# Editing an antibody against a DUF721 protein

The target was a DUF721 domain-containing protein from Candidatus Kuenenbacteria, and the sequence used may be one domain of it.

Target sequence: MFFTPINSILNKKFRDSPLAERITASLVCEEFDKIMFAVFGEKIVHKAQAMYLNNSVLTIASLSPIISQEIKLHELELIDKVNRKFQGEIVKRLRLLI

The site was mostly helical, with one stretch at A38–K47 and another at S64–K81, and it mixed nonpolar and charged side chains. The binder was an antibody Fv.

Starting design: VH: QVQLQESGPGLVAPSQSLSITCTVSGFSLRVSIINWVRQPPGKGLEWLGMIQSSGKTTYNSALKSRLSISKDNSKSQVFLKMNSLHTDDTARYYCARYESGGLAYWGQGTTVTVSS VL: DIVLTQSPASLSASVGETVTITCRASGNIYDTLAWYQQKQGKSPQLLVYYADSLADGVPSRFSGSGSGTQYSLKINSLQPDDFGSYYCQHHLNKWTFGGGTKLEIK

Folding the sequences together gives this model.
């Protein structure tokens, strides 16, 4: 009869788990890559990839000066678009790894 | 739907200052990159500068000491100021929106004549 | 600062001809090059961005090419509406236009 409290405790632990955080970060990275494709187009987007999200900072690997400049110029637009998808301020800033 | 419109003084005396307003509609100025370009009569295009979404500005090096670009997101307006005018500053002045890779949207421009 | 040298400064051609306009950069601009068309009395219009991508609504007889410091705009089968001025522009760090090419009917 008391599996409900145990199940509730287990469900809460799962929601707050490091696994749930890694899944969310991976989904943010995947969505950000789609947003970059939509904003910048196919030609230059392959030279950048979202790598990880840590403390609301999304780190993006960049292989060229052109995509680096485009990400910096469009930073607020990109952040707005990804945060709308996740209904919150999940990304506060972008960081480029060159 | 995307529109930019320049409004300027028309005629200005040498040594005075130029102020031009770019009013935009159909898009969010807050996240946009706006450029200023001029064209003297019968001559080519000259880039003056830009304002990024953050408010950071970059200017043509030859004109930097005389130029100021600012914006008011709530009014959907971008401002160009140029000090110490010369007759050589007579030109058509454009604002244009940068869209990934190029200046995709242009205003019709406003002519400014610098003459005594 | 990067200097763009556009050539020729002027060009005469007949309808139906193919012409090529060149833009040379004083340093590598990493394909951050756009081409614009300006008809007399009108605002410039974007033709090509990222060196070789056509802007929306631009006819396929226009094509851009090049990399590094050497870029070209090619216009196949010139139409009457293609006469006017053409400008290249780079947008890496600071932005600069080329001197322009005036394309006139022969």
């Amino acid at each position: 009869m008391f599996f409900t409290p145990i199940n509730s405790i287990l469900n809460k632990k799962f929601r707050d788990s490091p696994l749930a955080e890694r899944i969310t970060a991976s989904l943010v990275c995947e969505e950000f890559d789609k947003i970059m494709f939509a904003v910048f187009g196919e030609k230059i987007v392959h030279k950048a990839q979202a790598m990880y999200l840590n403390n609301s900072v999304l780190t993006i690997a960049s292989l060229s000066p052109i995509i680096s400049q485009e990400i910096k110029l469009h930073e607020l637009e990109l952040i707005d678009k990804v945060n709308r998808k996740f209904q919150g301020e999940i990304v506060k800033r972008l960081r480029l790894l060159i | 739907q995307v529109q930019l419109q320049e409004s300027g003084p028309g005629l200005v005396a040498p040594s005075q200052s130029l102020s031009i307003t770019c009013t935009v509609s159909g898009f969010s100025l807050r996240v946009s990159i706006i450029n200023w370009v001029r064209q003297p009569p019968g001559k080519g295009l000259e880039w003056l500068g830009m304002i990024q979404s953050s408010g950071k500005t970059t200017y043509n090096s030859a004109l930097k000491s005389r130029l100021s670009i600012s914006k008011d997101n709530s009014k959907s307006q971008v401002f160009l100021k140029m000090n110490s005018l010369h007759t050589d500053d007579t030109a058509r002045y454009y604002c244009a929106r940068y869209e990934s890779g190029g200046l995709a949207y242009w205003g019709q421009g406003t002519t400014v004549t610098v003459s005594s | 600062d990067i200097v763009l040298t556009q050539s020729p400064a002027s060009l005469s051609a007949s309808v139906g001809e193919t012409v090529t306009i060149t833009c040379r950069a004083s340093g590598n601009i990493y394909d951050t090059l756009a081409w614009y068309q300006q008809k007399q009395g009108k605002s410039p219009q974007l033709l090509v961005y990222y060196a070789d991508s056509l802007a929306d609504g631009v006819p396929s007889r226009f094509s851009g090419s090049g990399s590094g410091t050497q870029y070209s705009l090619k216009i196949n089968s010139l139409q009457p509406d293609d006469f006017g001025s053409y400008y290249c522009q780079h947008h890496l760090n600071k932005w600069t236009f080329g001197g322009g090419t005036k394309l006139e009917i022969k």

Numbering runs sequentially along each chain. Antibody residues carry a VH or VL label, and unlabelled residues belong to the target. All structures and binding changes here were computed, not observed in an experiment.

## Step 1: VH S100K

With VH S100K applied, predicted binding strengthened. The serine in CDR-H3 had rested against F40, whereas the lysine only grazed V39, E70 and H74. Its positive charge may have suited the nearby E70, but no salt bridge appeared, and the contacts left the gain unexplained. The swap was kept.

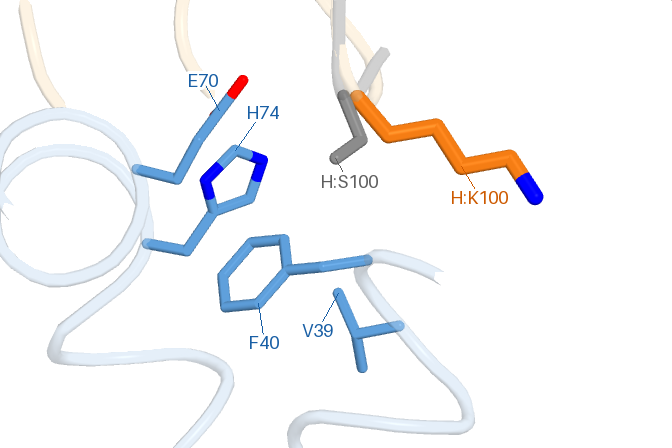
VH S100K near V39, F40, E70 and H74, with the old side chain in gray, the new one in orange and target residues in blue. Dashes in these pictures mark polar contacts in a single prediction; the text counts only contacts that most of the models share.

## Step 2: VH Q52K

VH Q52K came out as probably far looser than the best design so far. The CDR-H2 glutamine had leaned on L73, and the lysine variant could not be placed reliably on the target. A charge beside that leucine, with K72 nearby, may have been unwelcome. Glutamine stayed.

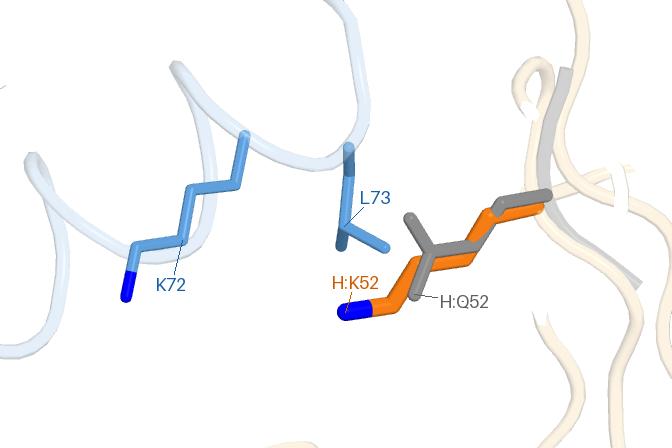
VH Q52K laid onto the earlier design's pose, with K72 and L73.

## Step 3: VH V31T

Building in VH V31T made the antibody a much looser predicted partner. The CDR-H1 valine had sat against L76 and E77; with threonine, no convincing complex emerged. The two side chains are similar in shape, so trading a methyl for a hydroxyl probably spoiled a nonpolar contact. The swap was dropped.

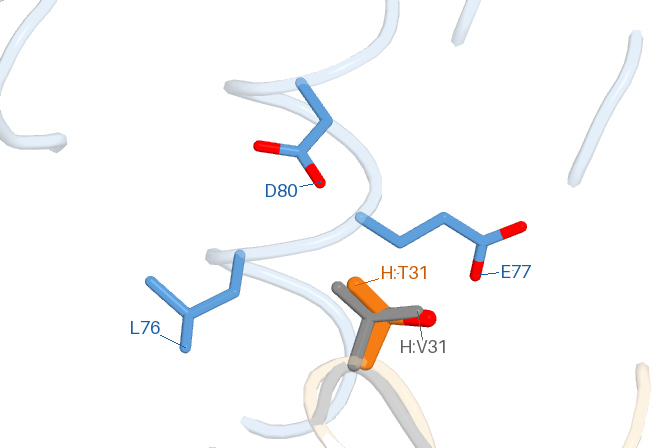
VH V31T laid onto the earlier design's pose, with L76, E77 and D80.

## Step 4: VH V31A/M50Q

The VH V31A/M50Q variant was expected to bind less tightly than the best design so far. Alanine still met E77 but no longer reached L76. In CDR-H2, the methionine had lain against L73, which glutamine scarcely touched. Both swaps thinned the cover over a target leucine, so either could have been responsible. Neither was kept.

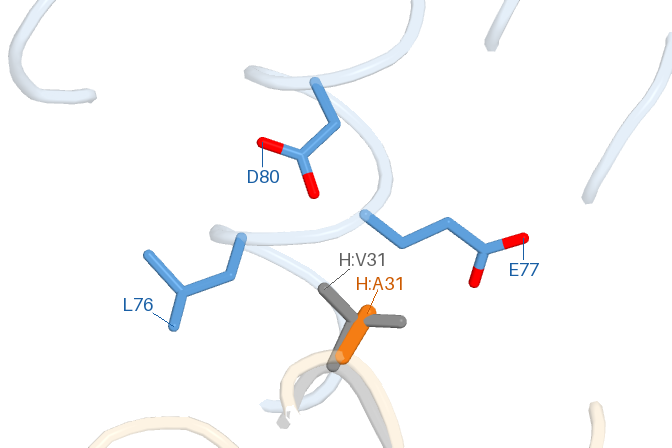
VH V31A with L76, E77 and D80.

## Step 5: VL D31R/Y50S

The VL D31R/Y50S variant bound far worse, according to the prediction. VL D31 in CDR-L1 had formed a salt bridge with K43. VL Y50 in CDR-L2 had hydrogen-bonded to K43 and E70 while contacting I44 and I66. The variant had no dependable binding position. Arginine may have repelled K43, and serine offered little to replace the ring, but their effects could not be separated. Both were discarded.

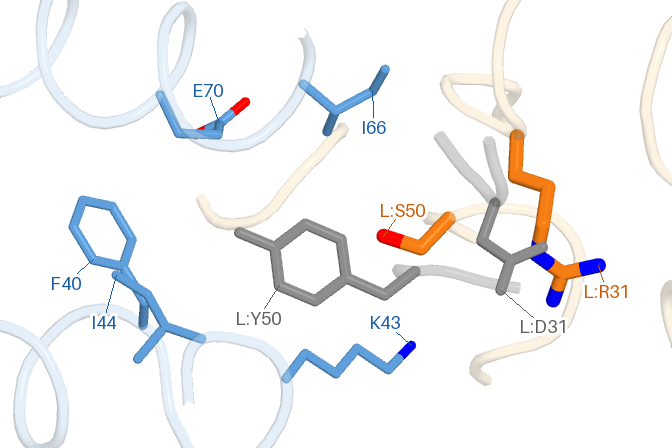
VL Y50S and VL D31R with F40, K43, I44, I66 and E70.

## Step 6: VH I33W/G101H

When VH I33W/G101H went in, modelled binding weakened sharply. VH I33 in CDR-H1 had fitted against L73 and H74, and the backbone of VH G101 in CDR-H3 had hydrogen-bonded to E70. How the variant would sit was unclear. One or both of the bulky rings may have crowded the helix, and the pair was left behind.

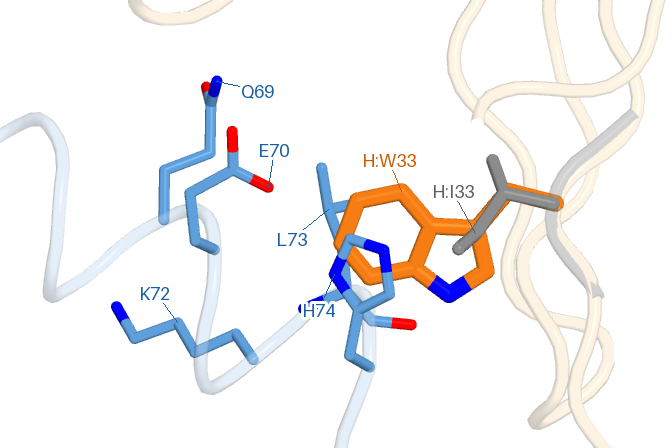
VH I33W laid onto the earlier design's pose, with Q69, E70, K72, L73 and H74.

## Step 7: VH V31L/VL H91F

VH V31L/VL H91F was predicted to be about level with the best design so far. Leucine met L76 and E77 as valine had, consistent with a nonpolar preference there. In CDR-L3, phenylalanine preserved the histidine's hydrogen bond to Q69, a backbone interaction. Neither swap was adopted.

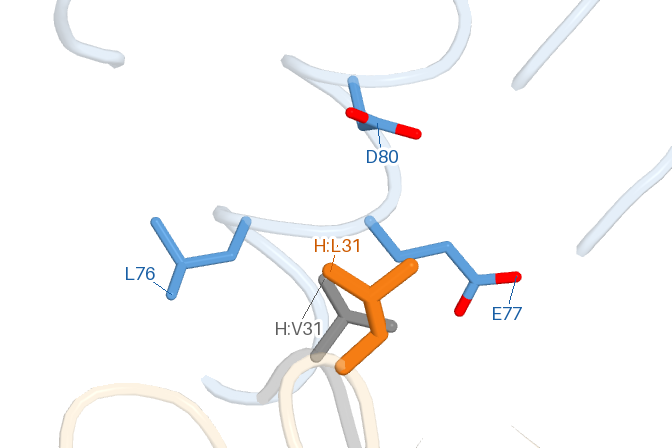
VH V31L with L76, E77 and D80.

## Step 8: VL W95F

With VL W95F engineered in, the target was expected to find the antibody a far looser partner. The CDR-L3 tryptophan had only brushed L73, yet the phenylalanine variant gave no trustworthy complex. So faint a contact did not explain the loss. The larger ring may have supported the loops where VH and VL meet, and it was retained.

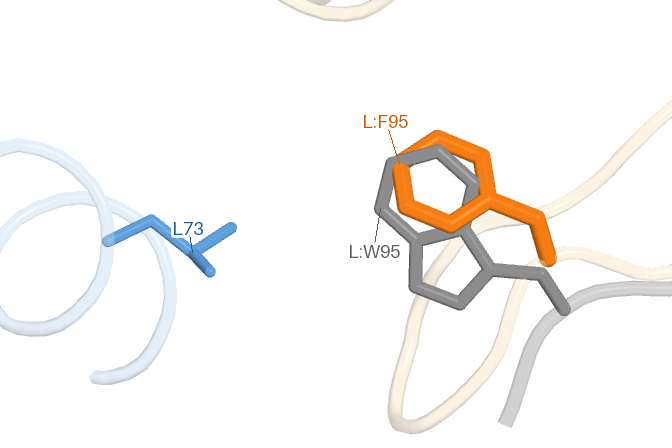
VL W95F laid onto the earlier design's pose, with L73.

## Step 9: VH E99I/G101M

Taken together, VH E99I/G101M improved predicted binding over the best design so far. In CDR-H3, the glutamate had made no lasting target contact, while isoleucine settled against V39. Methionine replaced the glycine's hydrogen bond to E70 with packing against F40 and E70.

The antibody also shifted. VH R97 gained a salt bridge with E77, VH K100 a backbone-to-backbone hydrogen bond with V39, and VH V31 contact with D80. VH M50 left L73, and VL Y50 lost its K43 hydrogen bond and I44 contact.

Covering V39 and F40 with nonpolar side chains plausibly helped, though neither swap could claim the credit alone. The result also showed that VH position 101 could take more than glycine. Both swaps were carried forward.

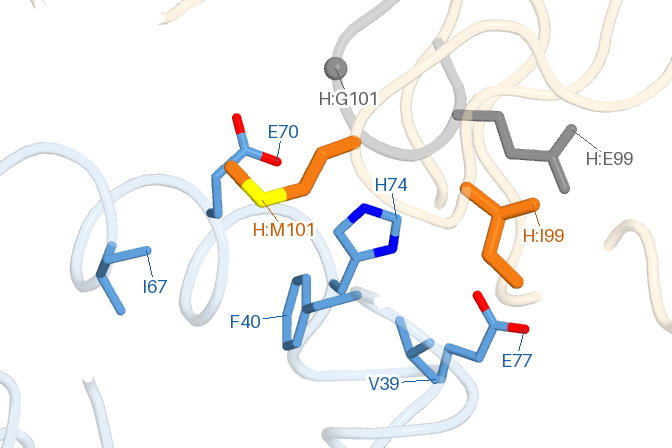
VH G101M and VH E99I with V39, F40, I67, E70, H74 and E77.

## Step 10: VH Y98N/VL Y49K

The VH Y98N/VL Y49K variant probably bound far worse. VH Y98 in CDR-H3 had hydrogen-bonded to E70 and lain across E70, L73 and H74. VL Y49, a framework residue, had touched G41 and hydrogen-bonded to the E42 backbone. Without them, no reliable arrangement was found. Losing either ring's combination of broad surface and hydroxyl could have been costly, and both tyrosines stayed.

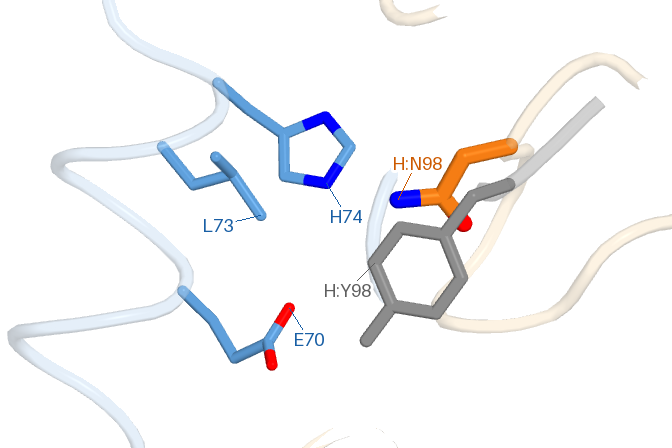
VH Y98N with E70, L73 and H74.

## Step 11: VL Y30Q/A55L

Applying VL Y30Q/A55L tightened predicted binding. The CDR-L1 glutamine rested on I66, just as tyrosine had, and neither alanine nor leucine at the CDR-L2 position made steady target contact. Elsewhere, VH M101 gained contact with I67. A subtle adjustment of the fit may have helped, but the swapped residues' own contacts gave no explanation. Both were kept.

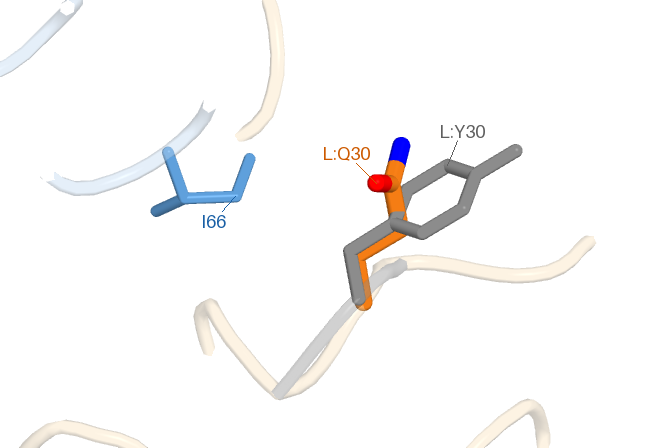
VL Y30Q with I66.

## Step 12: VH S28P

VH S28P looked indistinguishable in predicted binding from the best design so far. The CDR-H1 serine had no regular contact with the target, and proline merely skimmed D80 and R84. This position seemed too peripheral to matter much, so serine remained.

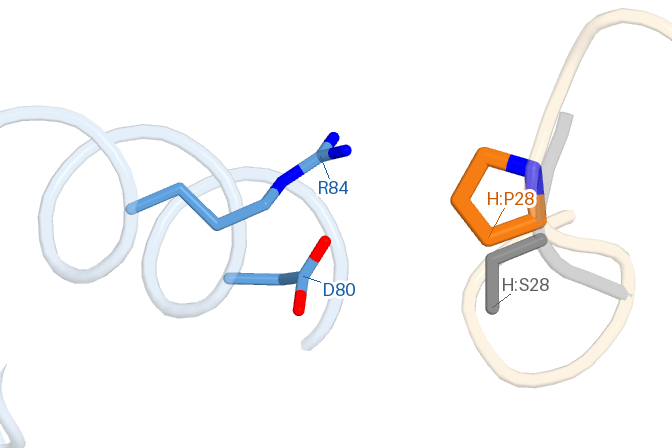
VH S28P with D80 and R84.

## Step 13: VH R97F/Y98N

Introducing VH R97F/Y98N gave a much looser partner in the prediction. In CDR-H3, phenylalanine gave up the arginine's salt bridge with E77, though it also removed a positive charge close to K81. Asparagine lost the tyrosine's hold on E70 and hardly reached L73 or H74. VL H91 picked up a hydrogen bond to E70, while VH M101 lost I67.

Both variants containing VH Y98N had now fared poorly, which pointed to the tyrosine, although it was never changed alone. The pair was rejected.

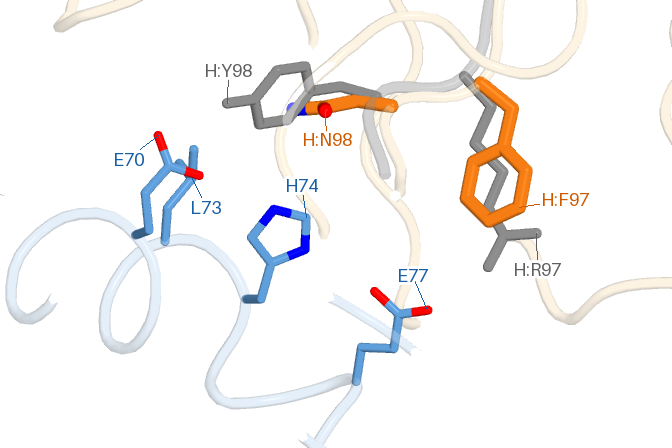
VH Y98N and VH R97F with E70, L73, H74 and E77.

## Step 14: VH S54D

On its own, VH S54D was expected to bind about as tightly as the best design so far. The CDR-H2 serine had no consistent contact, and aspartate came only marginally near L76. The new charge apparently found no partner, and it was not kept.

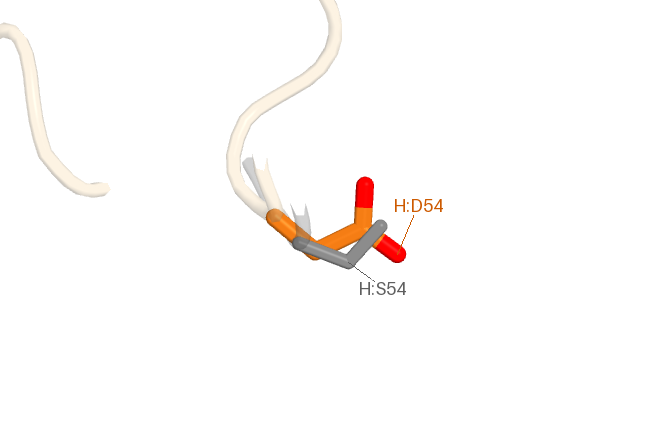
VH S54D, with no target residue close enough to be drawn.

## Step 15: VH K100Y/VL H91T

The VH K100Y/VL H91T variant probably bound about equally well. Tyrosine kept the lysine's backbone hydrogen bond with V39 and added packing there. VL position 91 traded a glancing contact with E70 for one with Q69. VL W95 settled onto L73, but VH M101 lost I67 and VL S53 lost K43. Gains and losses may have cancelled, and a positive charge at VH position 100 looked dispensable in this setting. Neither swap was adopted.

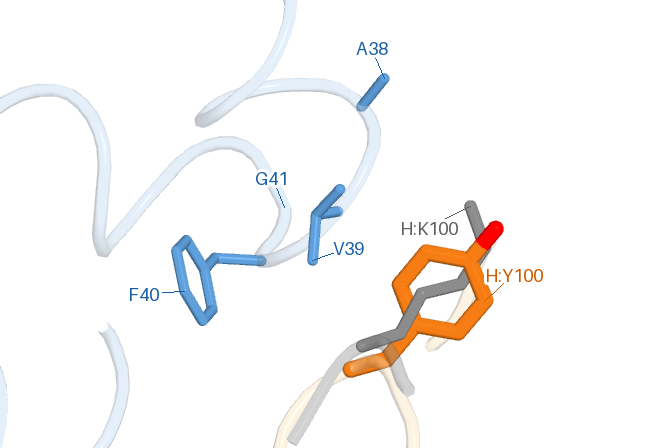
VH K100Y with A38, V39, F40 and G41.

## The best design

The best design came from step 11 and carried VH E99I/S100K/G101M and VL Y30Q/A55L. It was predicted to bind far better than the starting antibody, with a confidently modelled interface.

Final design: VH: QVQLQESGPGLVAPSQSLSITCTVSGFSLRVSIINWVRQPPGKGLEWLGMIQSSGKTTYNSALKSRLSISKDNSKSQVFLKMNSLHTDDTARYYCARYIKMGLAYWGQGTTVTVSS VL: DIVLTQSPASLSASVGETVTITCRASGNIQDTLAWYQQKQGKSPQLLVYYADSLLDGVPSRFSGSGSGTQYSLKINSLQPDDFGSYYCQHHLNKWTFGGGTKLEIK

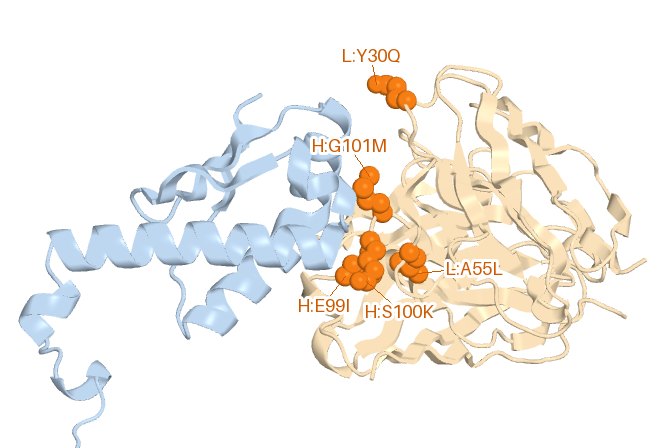
The whole final complex, with the target in pale blue, the binder in pale orange and side chains that differ from the start as orange spheres.

## What this target wants from a binder

The predictions favored close cover of the helix from E70 to E77. VH Y98 supplied a ring against L73 and H74 and a hydrogen bond to E70, flanked by nonpolar VH I33 and neutral VH Q52. Against L76, VH position 31 appeared to need a nonpolar side chain such as valine or leucine.

In CDR-H3, the favored combination put isoleucine at VH position 99 against V39 and methionine at 101 against I67 and E70. Between them, lysine or tyrosine could make the backbone bond to V39.

Opposite charges met around this core: VH R30 with D80, VH R97 with E77, and VL D52 with K43. VL Y49 held G41 and E42, VL Y50 lay along K43 and K47, and VL Q30 and VL T32 covered I66.

The clearest swaps to avoid, each predicted to be very costly alone, were VH Q52K, VH V31T and VL W95F. Paired swaps also argued against shrinking the interface tyrosines, reversing the charge at VL D31, or putting rings at VH positions 33 and 101 together. At the edge, the swaps at VH positions 28 and 54 made little predicted difference.